# Designing a nanobody against Copper ion binding protein

An aspartate stands out from a helix of our target, Copper ion binding protein, with small alanines around it and a lysine one turn away. That helix, a neighboring strand and the lysines of a second helix make up our site.

Here is the target: MTQSVSSTVLLSVDGMGCGSCVAKIEKTANAVEGVSTVSVDLAKKQASIGFSAPADAAAIAKAIDAAGYETKILG

And here is the starting nanobody: QVQLQESGGGLVQPGGSLRLSCAASGFTVRDSALSWVRQAPGEGREWVSYISRFYGNTYYARSVKGRFTIARDNVKNTLYLLMDSLKSDDTAVYYCARETPAADGYGLDIHWGQGTQVTVSS

This is the structural model for those sequences.
């Protein structure tokens, strides 16, 4: 079977100062049901996240924000 | 210590409105990451809304965006969910929750309230 149709969201994620923060953000995002890909750009303080149902952009941003990393949805 | 008590649920007709309250003790709502989560009969828990601790940014599930509003009252130490344009599929027990980073640095620790029943029926 082919993969479900995925969407992407770009988030700004503040509080990323080091590589261990990247790993925590990746693990947090991947724990959201429906997330398939996580790409963190430490220099830009951004994360690009691929997902499908049941995940949506708000659920992903909320998870990362609740984990302690200030998050805004960019697009 | 940390306690959350929901109230304001009830029976309402489709298209109606309700305001849920979540009285907090043992912590301040001003400084807290807080959620509303609902559970329909025979279903798992579904996240509804969230307000962040850092800037008070608000997030909504797609199913409720534009109809529900999360807000907090720092004087009363209370979280609210204002629900408008209610539909039958909004029928559920609604819980408020305090979300804190887990002690191990991965994931969340969640403190739950007892729940308040909302029934949308003609």
């Amino acid at each position: 079977m082919t993969q479900s149709v995925s969407s992407t969201v770009l988030l700004s994620v503040d509080g990323m100062g080091c590589g261990s923060c990247v790993a925590k953000i990746e693990k947090t995002a991947n724990a959201v049901e429906g997330v398939s890909t996580v790409s963190v750009d430490l220099a830009k303080k951004q994360a690009s996240i691929g997902f499908s149902a049941p995940a949506d952009a708000a659920a992903i941003a909320k998870a990362i924000d609740a984990a302690g990393y200030e998050t805004k949805i960019l697009g | 210590q940390v306690q959350l008590q929901e109230s304001g649920g009830g029976l309402v007709q489709p298209g109606g409105s309700l305001r849920l309250s979540c009285a907090a003790s043992g912590f301040t709502v001003r400084d807290s990451a807080l959620s509303w989560v609902r559970q329909a009969p025979g279903e798992g828990r579904e996240w509804v809304s969230y307000i962040s601790r850092f800037y008070g940014n608000t997030y909504y599930a797609r199913s409720v965006k534009g109809r529900f509003t999360i807000a907090r009252d720092n004087v009363k130490n209370t979280l609210y969910l204002l629900m408008d344009s209610l539909k039958s599929d909004d029928t559920a027990v609604y819980y408020c929750a305090r979300e804190t980073p887990a002690a191990d640095g991965y994931g969340l620790d969640i403190h739950w309230g007892q729940g308040t029943q909302v029934t949308v029926s003609s």

None of these binders has been made or tested, so every structure and outcome is a prediction. Numbering runs sequentially along each chain and follows no antibody scheme.

At the outset, binder Y50 in CDR2 hydrogen-bonds to that aspartate, target D65. The binder's framework W47 and CDR3 residues P101 and L108 lie along the same helix, while its E99 and R62 form salt bridges with target K62 and D56, respectively. We compare each mutant with the best design so far, the parent sequence.

1. We begin with A102P in CDR3, where the alanine has no lasting contact with the target. Predicted binding is essentially unchanged, and the parent sequence stays. The proline finds no steady partner either. Hydrogen bonds appear between CDR2 and target E70 and T71, but bring no clear advantage.

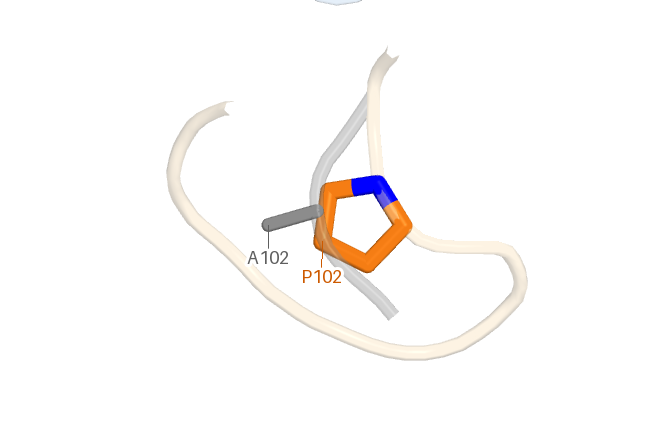
A102P, with the old binder laid onto the new pose and no target residue near enough to draw; close-ups show old side chains in gray, new ones in orange and target residues in blue. Each close-up shows one of several predicted models, with close polar atoms joined by dashes; the text follows the consensus of the predictions, so the two can differ.

2. L108V shortens a CDR3 leucine that rests on target A66 and A67. The modelled interface improves, and we carry the substitution forward. Valine touches only A66, while binder E99 now reaches target A66 and binder P101 reaches target G68. A smaller side chain may let the loop settle closer to this flat alanine patch.

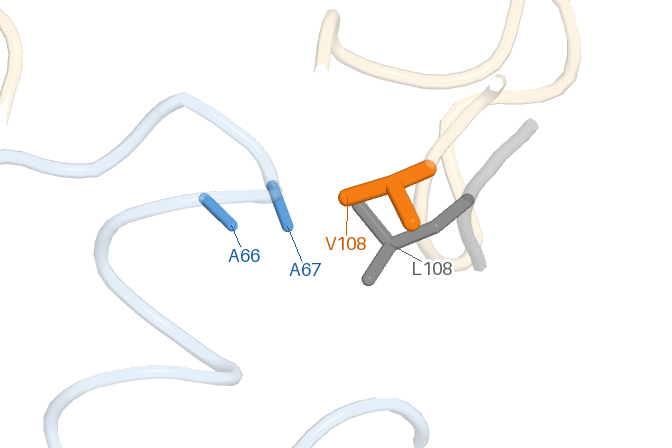
L108V beside target A66 and A67.

3. Now take Y59F+E99I. Binder Y59 lies against target A58 and A61 and hydrogen-bonds to the T71 backbone; binder E99 pairs with target K62 and touches A66. The calculation favors this mutant, which becomes the parent sequence. The phenylalanine sits among target A61, K62, D65 and I73, the isoleucine covers A66, and binder S52 and the F54 backbone gain hydrogen bonds to target E70. Nonpolar packing may be worth more here than polar bonds that compete with water, though we cannot divide the credit between the substitutions.

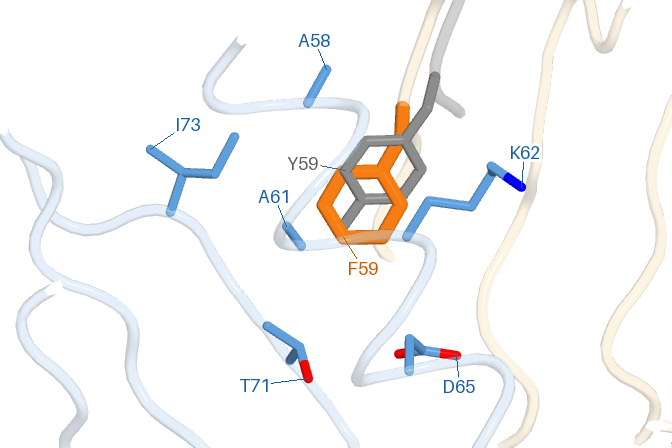
Y59F among target A58, A61, K62, D65, T71 and I73.

4. A102P returns on this new background, where the alanine still lacks a steady partner. The calculation finds little to choose between them, so we keep the parent sequence. The proline only grazes target K24, presumably too lightly to matter.

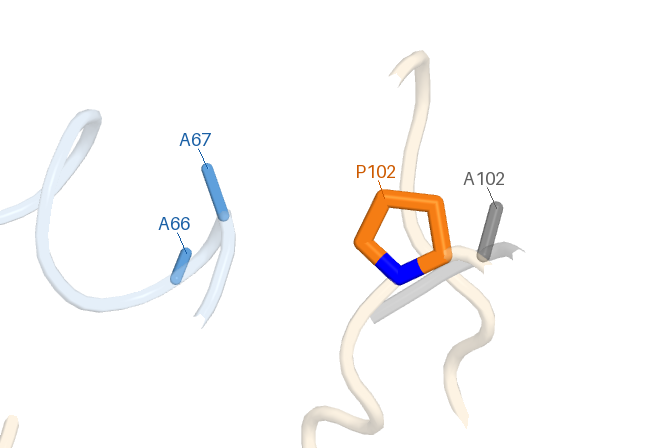
A102P with target A66 and A67.

5. S52N+N57R changes CDR2, where the serine hydrogen-bonds to target E70, and the asparagine bonds to the target T71 backbone and leans on K72. Predicted binding is far weaker. The new residues look well connected: N52 bonds to target D65 and E70, and R57 forms a salt bridge with E70 while retaining the T71 bond. But the backbones of binder F54 and Y55 let go of E70, and Y55 loses a bond to target D14. The larger side chains probably disturb the loop's fit around the glutamate.

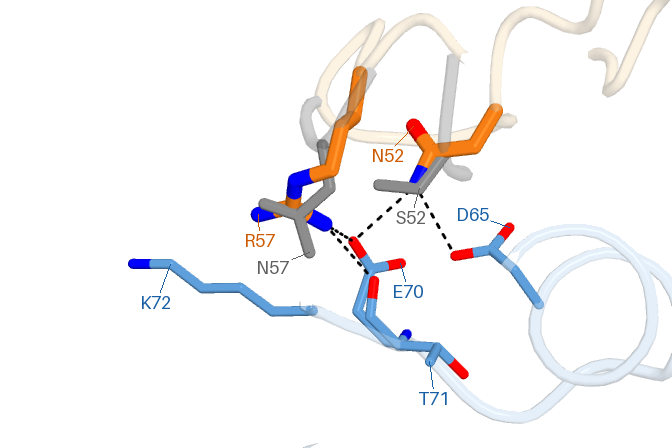
S52N+N57R with target D65, E70, T71 and K72.

6. P101D puts an acid in place of the CDR3 proline resting on target A67. It is strongly disfavored by the calculation, which finds no reliable placement for the nanobody. The likely difficulty is a negative charge pressed against alanines at a helix's C-terminal end, where backbone carbonyls also make it unwelcome.

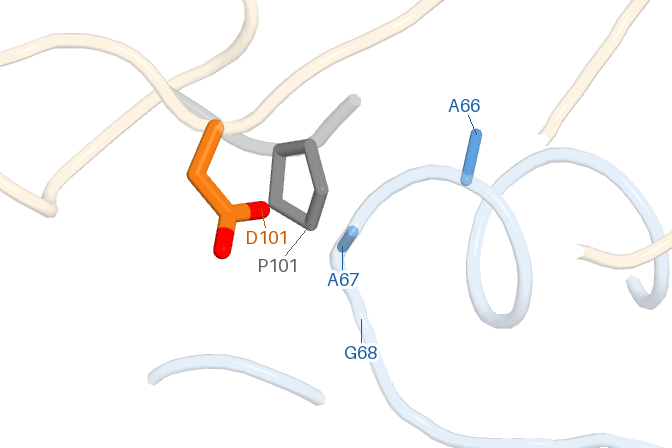
P101D near target A66, A67 and G68.

7. In R53L+Y106N, we replace an arginine that skims target D65, G68 and E70, and a tyrosine lying on target K24 and K27. This mutant underperforms badly in silico. Its binding geometry is uncertain, so we have no new contacts to read. Losing an aromatic ring against the lysines' hydrocarbon stems could be costly, but so could losing a positive charge near the acids.

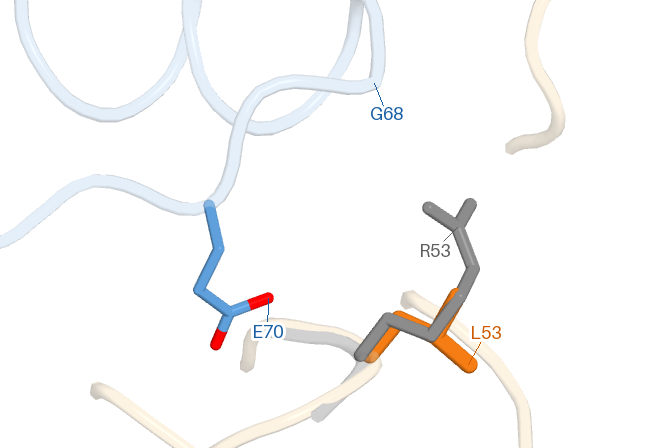
R53L near target G68 and E70.

8. G56D+A102P combines a change at a CDR2 glycine that brushes target E70 with one at the alanine that has no steady contact. The pair is predicted to strengthen binding, and both enter the parent sequence. Binder D56 only brushes E70, P102 only brushes target K24, and binder Y55 loses its bond to target D14. Since the proline alone makes little difference, the aspartate seems to matter, by itself or with the proline. The contacts do not explain why.

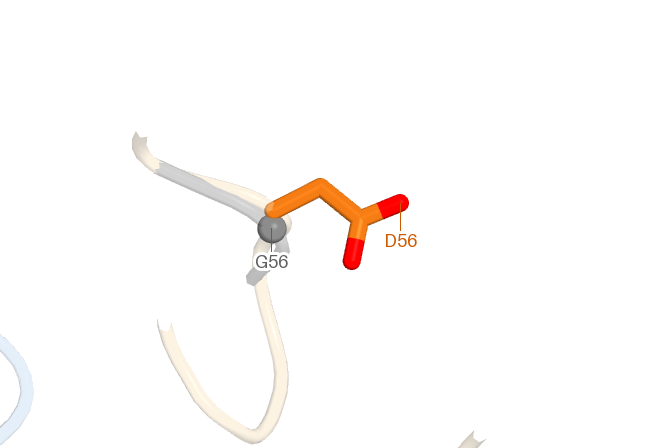
G56D, with no target residue close enough to draw.

9. Consider Y50I+S52I. The tyrosine lies across target K62, D65 and A66, hydrogen-bonding to D65 and the A66 backbone, while the serine bonds to target E70. The modelled interface deteriorates sharply, leaving no trustworthy pose. Isoleucine has no hydroxyl to offer at either position, which plausibly leaves the target's acids without partners.

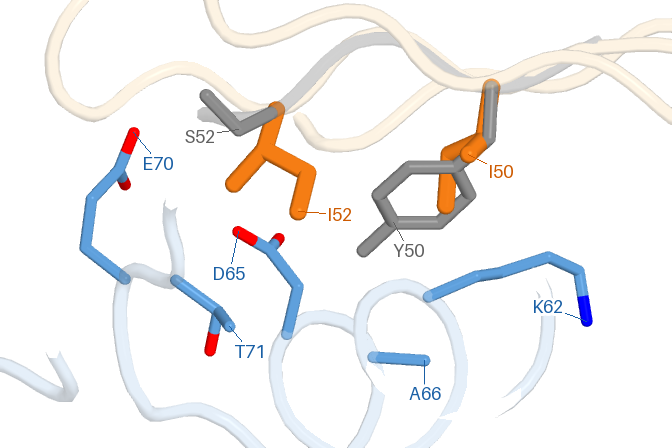
Y50I+S52I laid onto the earlier design's pose, with target K62, D65, A66, E70 and T71.

10. I99E+V108L restores the starting residues at two positions that both touch target A66. Predicted binding is weaker, so I99 and V108 stay. The glutamate regains its salt bridge with target K62 and the leucine still meets A66, yet binder S52, F54 and Y55 lose their hydrogen bonds to target E70. It appears that the way CDR3 sits on the helix affects how CDR2 meets the strand.

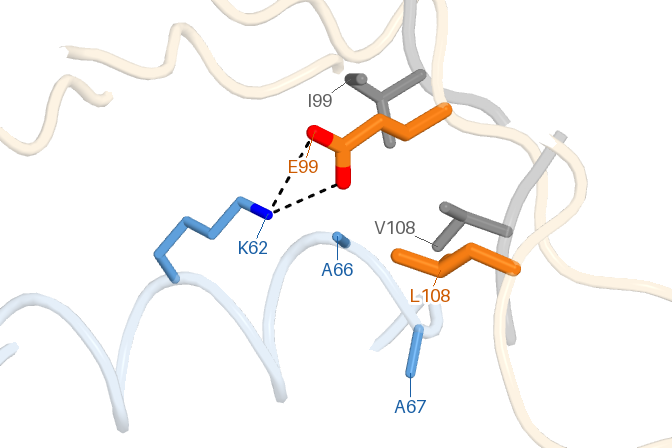
I99E+V108L with target K62, A66 and A67.

11. Y50Q+Y106Q exchanges two tyrosines for glutamines, the first engaging target K62, D65 and A66, the second covering target K24 and K27. The calculation heavily disfavors the pair. The nanobody adopts a different pose, with Q50 bonding to target N30 and the V38 backbone, and Q106 making no stable contact. Glutamine can hydrogen-bond, but it lacks the broad ring that may hold the original arrangement at one or both positions.

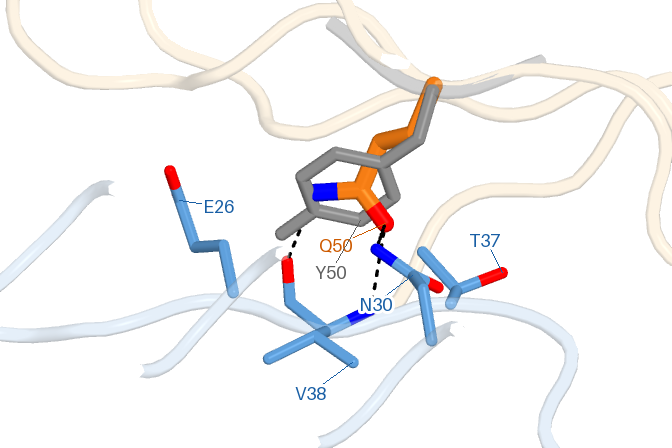
Y50Q, with the old binder laid onto the new pose, near target E26, N30, T37 and V38.

12. With S52Q+P101W, we alter the serine bonded to target E70 and the proline against target A67 and G68. Binding is predicted to weaken greatly, and no dependable complex emerges. Both replacements are much bulkier, so crowding at either position is a reasonable guess.

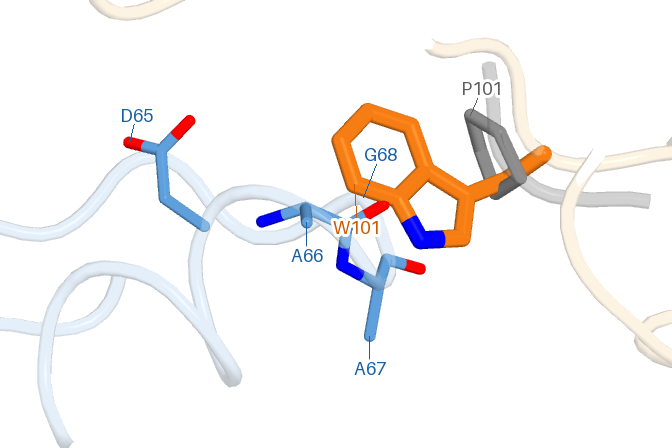
P101W laid onto the earlier design's pose, with target D65, A66, A67 and G68.

13. Y55W+F59L changes two CDR2 aromatics. The tyrosine rests on target E70 and bonds to it through its backbone; the phenylalanine contacts target A61, K62, D65 and I73. In silico, the mutant underperforms by a wide margin. Yet the tryptophan preserves the E70 contacts, and the leucine merely trades target D65 for A58. Shape may matter, but these contacts do not account for so large a loss.

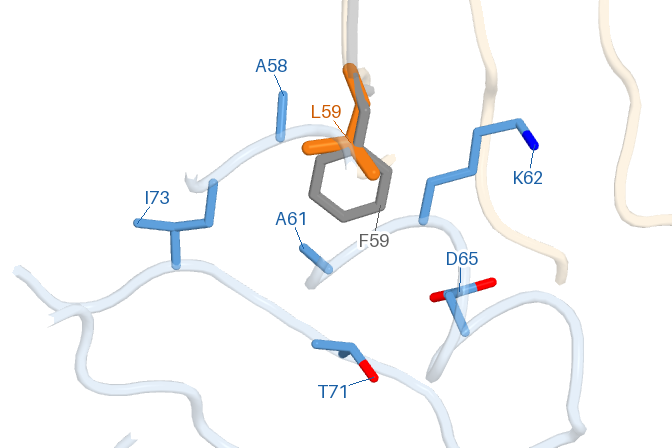
F59L among target A58, A61, K62, D65, T71 and I73.

14. D31N+P101A replaces a CDR1 aspartate with no steady target contact and the proline on target A67 and G68. This mutant outperforms the parent sequence in silico and takes its place. Binder N31 remains unengaged, and A101 keeps the contact with A67. Elsewhere, binder R53 now forms a salt bridge with target D65 and hydrogen-bonds to the backbones of D65 and A66. The smaller alanine may make room for the arginine, although removing the charge at binder position 31 could also free it.

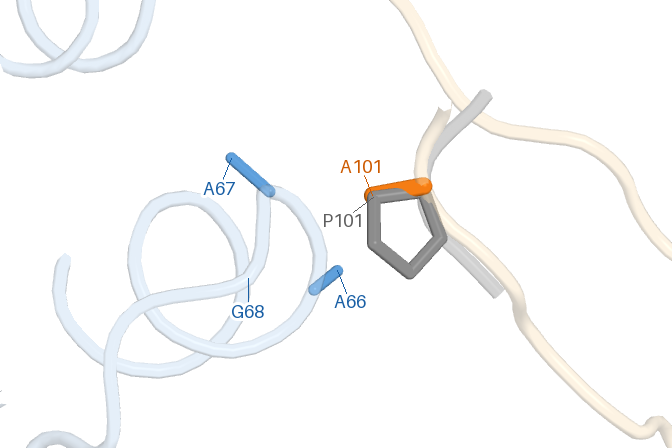
P101A beside target A66, A67 and G68.

15. Y50N+R53L replaces the tyrosine and arginine that both bond to target D65 and the A66 backbone. Predicted binding falls steeply, and the nanobody cannot be placed with confidence. Asparagine is probably too short to stand in for tyrosine, and leucine's side chain offers neither charge nor hydrogen bonds. Either could be responsible.

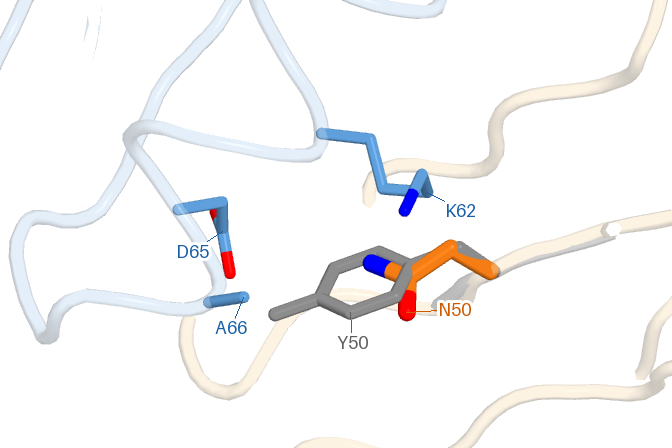
Y50N laid onto the earlier design's pose, with target K62, D65 and A66.

16. Next comes S52G+G105H, at the serine bonded to target E70 and a CDR3 glycine whose backbone bonds to target K24. Here the modelled interface deteriorates severely. G52 scarcely reaches target D65, and H105 scarcely reaches K24. Binder N57 gains a bond to D65, but R53 loses its salt bridge, and the F54 and Y55 backbones release E70. The serine hydroxyl may organize CDR2, and G105 may allow a turn that histidine resists.

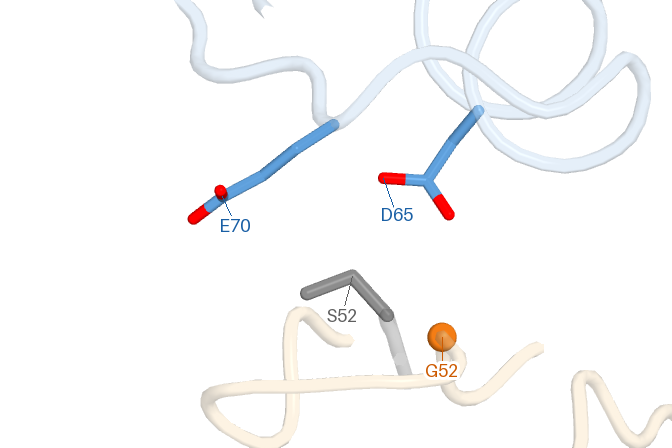
S52G with target D65 and E70.

17. A101I+P102I changes CDR3 neighbors: the alanine on target A67, and the proline, whose backbone now bonds to target K24. The result is strongly disfavored by the calculation. The pose shifts, taking I101 to target A23, K24 and K27 and leaving I102 without a steady partner. Binder R53 loses its salt bridge, and binder N57 and I99 come away from target K72 and A66. Perhaps the branched side chains cannot fit where the loop used to lie.

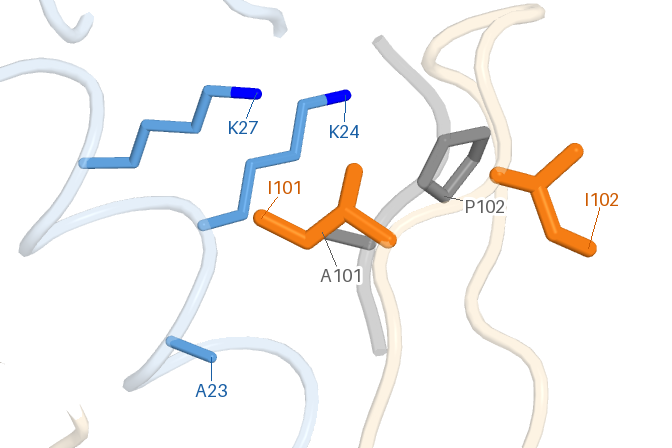
A101I+P102I, with the old binder laid onto the new pose, near target A23, K24 and K27.

18. S52K+F59Y replaces the serine on target E70 and the phenylalanine among target A61, K62, D65 and I73. Together they are predicted to weaken binding substantially. The lysine forms salt bridges with target D65 and E70 and bonds to the T71 backbone, but in a different pose, with the tyrosine moved to target K72 and I73. Matching charges apparently does not make up for losing the original fit.

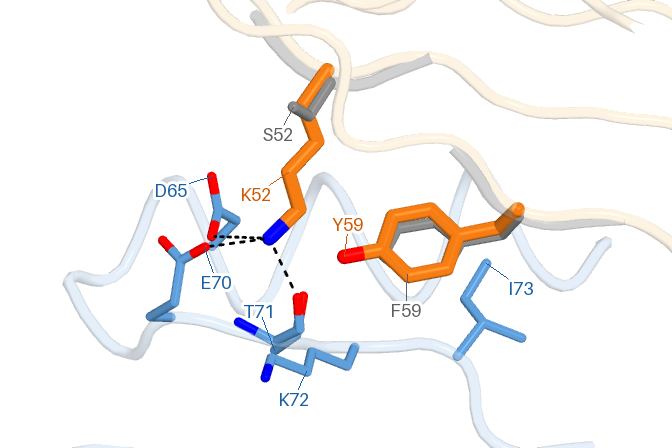
S52K+F59Y, with the old binder laid onto the new pose, near target D65, E70, T71, K72 and I73.

The best design overall is mutant 14, which carries D31N+G56D+Y59F+E99I+P101A+A102P+L108V. Its interface is modelled with confidence, and it far outperforms the starting nanobody in silico.

Here is its sequence: QVQLQESGGGLVQPGGSLRLSCAASGFTVRNSALSWVRQAPGEGREWVSYISRFYDNTFYARSVKGRFTIARDNVKNTLYLLMDSLKSDDTAVYYCARITAPADGYGVDIHWGQGTQVTVSS

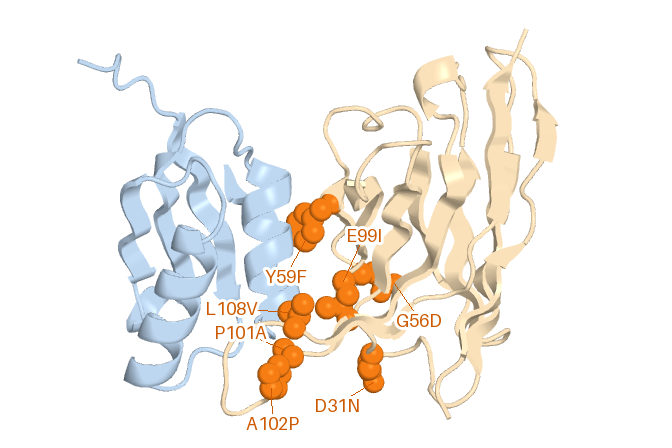
The whole final complex, with the target in pale blue, the binder in pale orange and side chains that differ from the start as orange spheres.

So what does this target want? The predictions favor well-placed hydrogen-bond donors around its acids: binder Y50 and R53 at target D65, and binder S52 with the F54 and Y55 backbones at target E70. Along the helix they favor nonpolar packing, with the binder's aromatic W47 and F59 near target K62, its aliphatic I99 and V108 on target A66, and its small A101 on target A67. At the second helix, binder Y106 covers target K24 and K27, while the backbones of binder P102 and G105 bond to K24.

The predictions disfavor an acid or a bulky residue at binder position 101, and every mutant that replaces Y50, S52, R53 or Y106, though most of that evidence comes from paired substitutions. They also argue against adding a salt bridge when it costs CDR2 its backbone hold on target E70.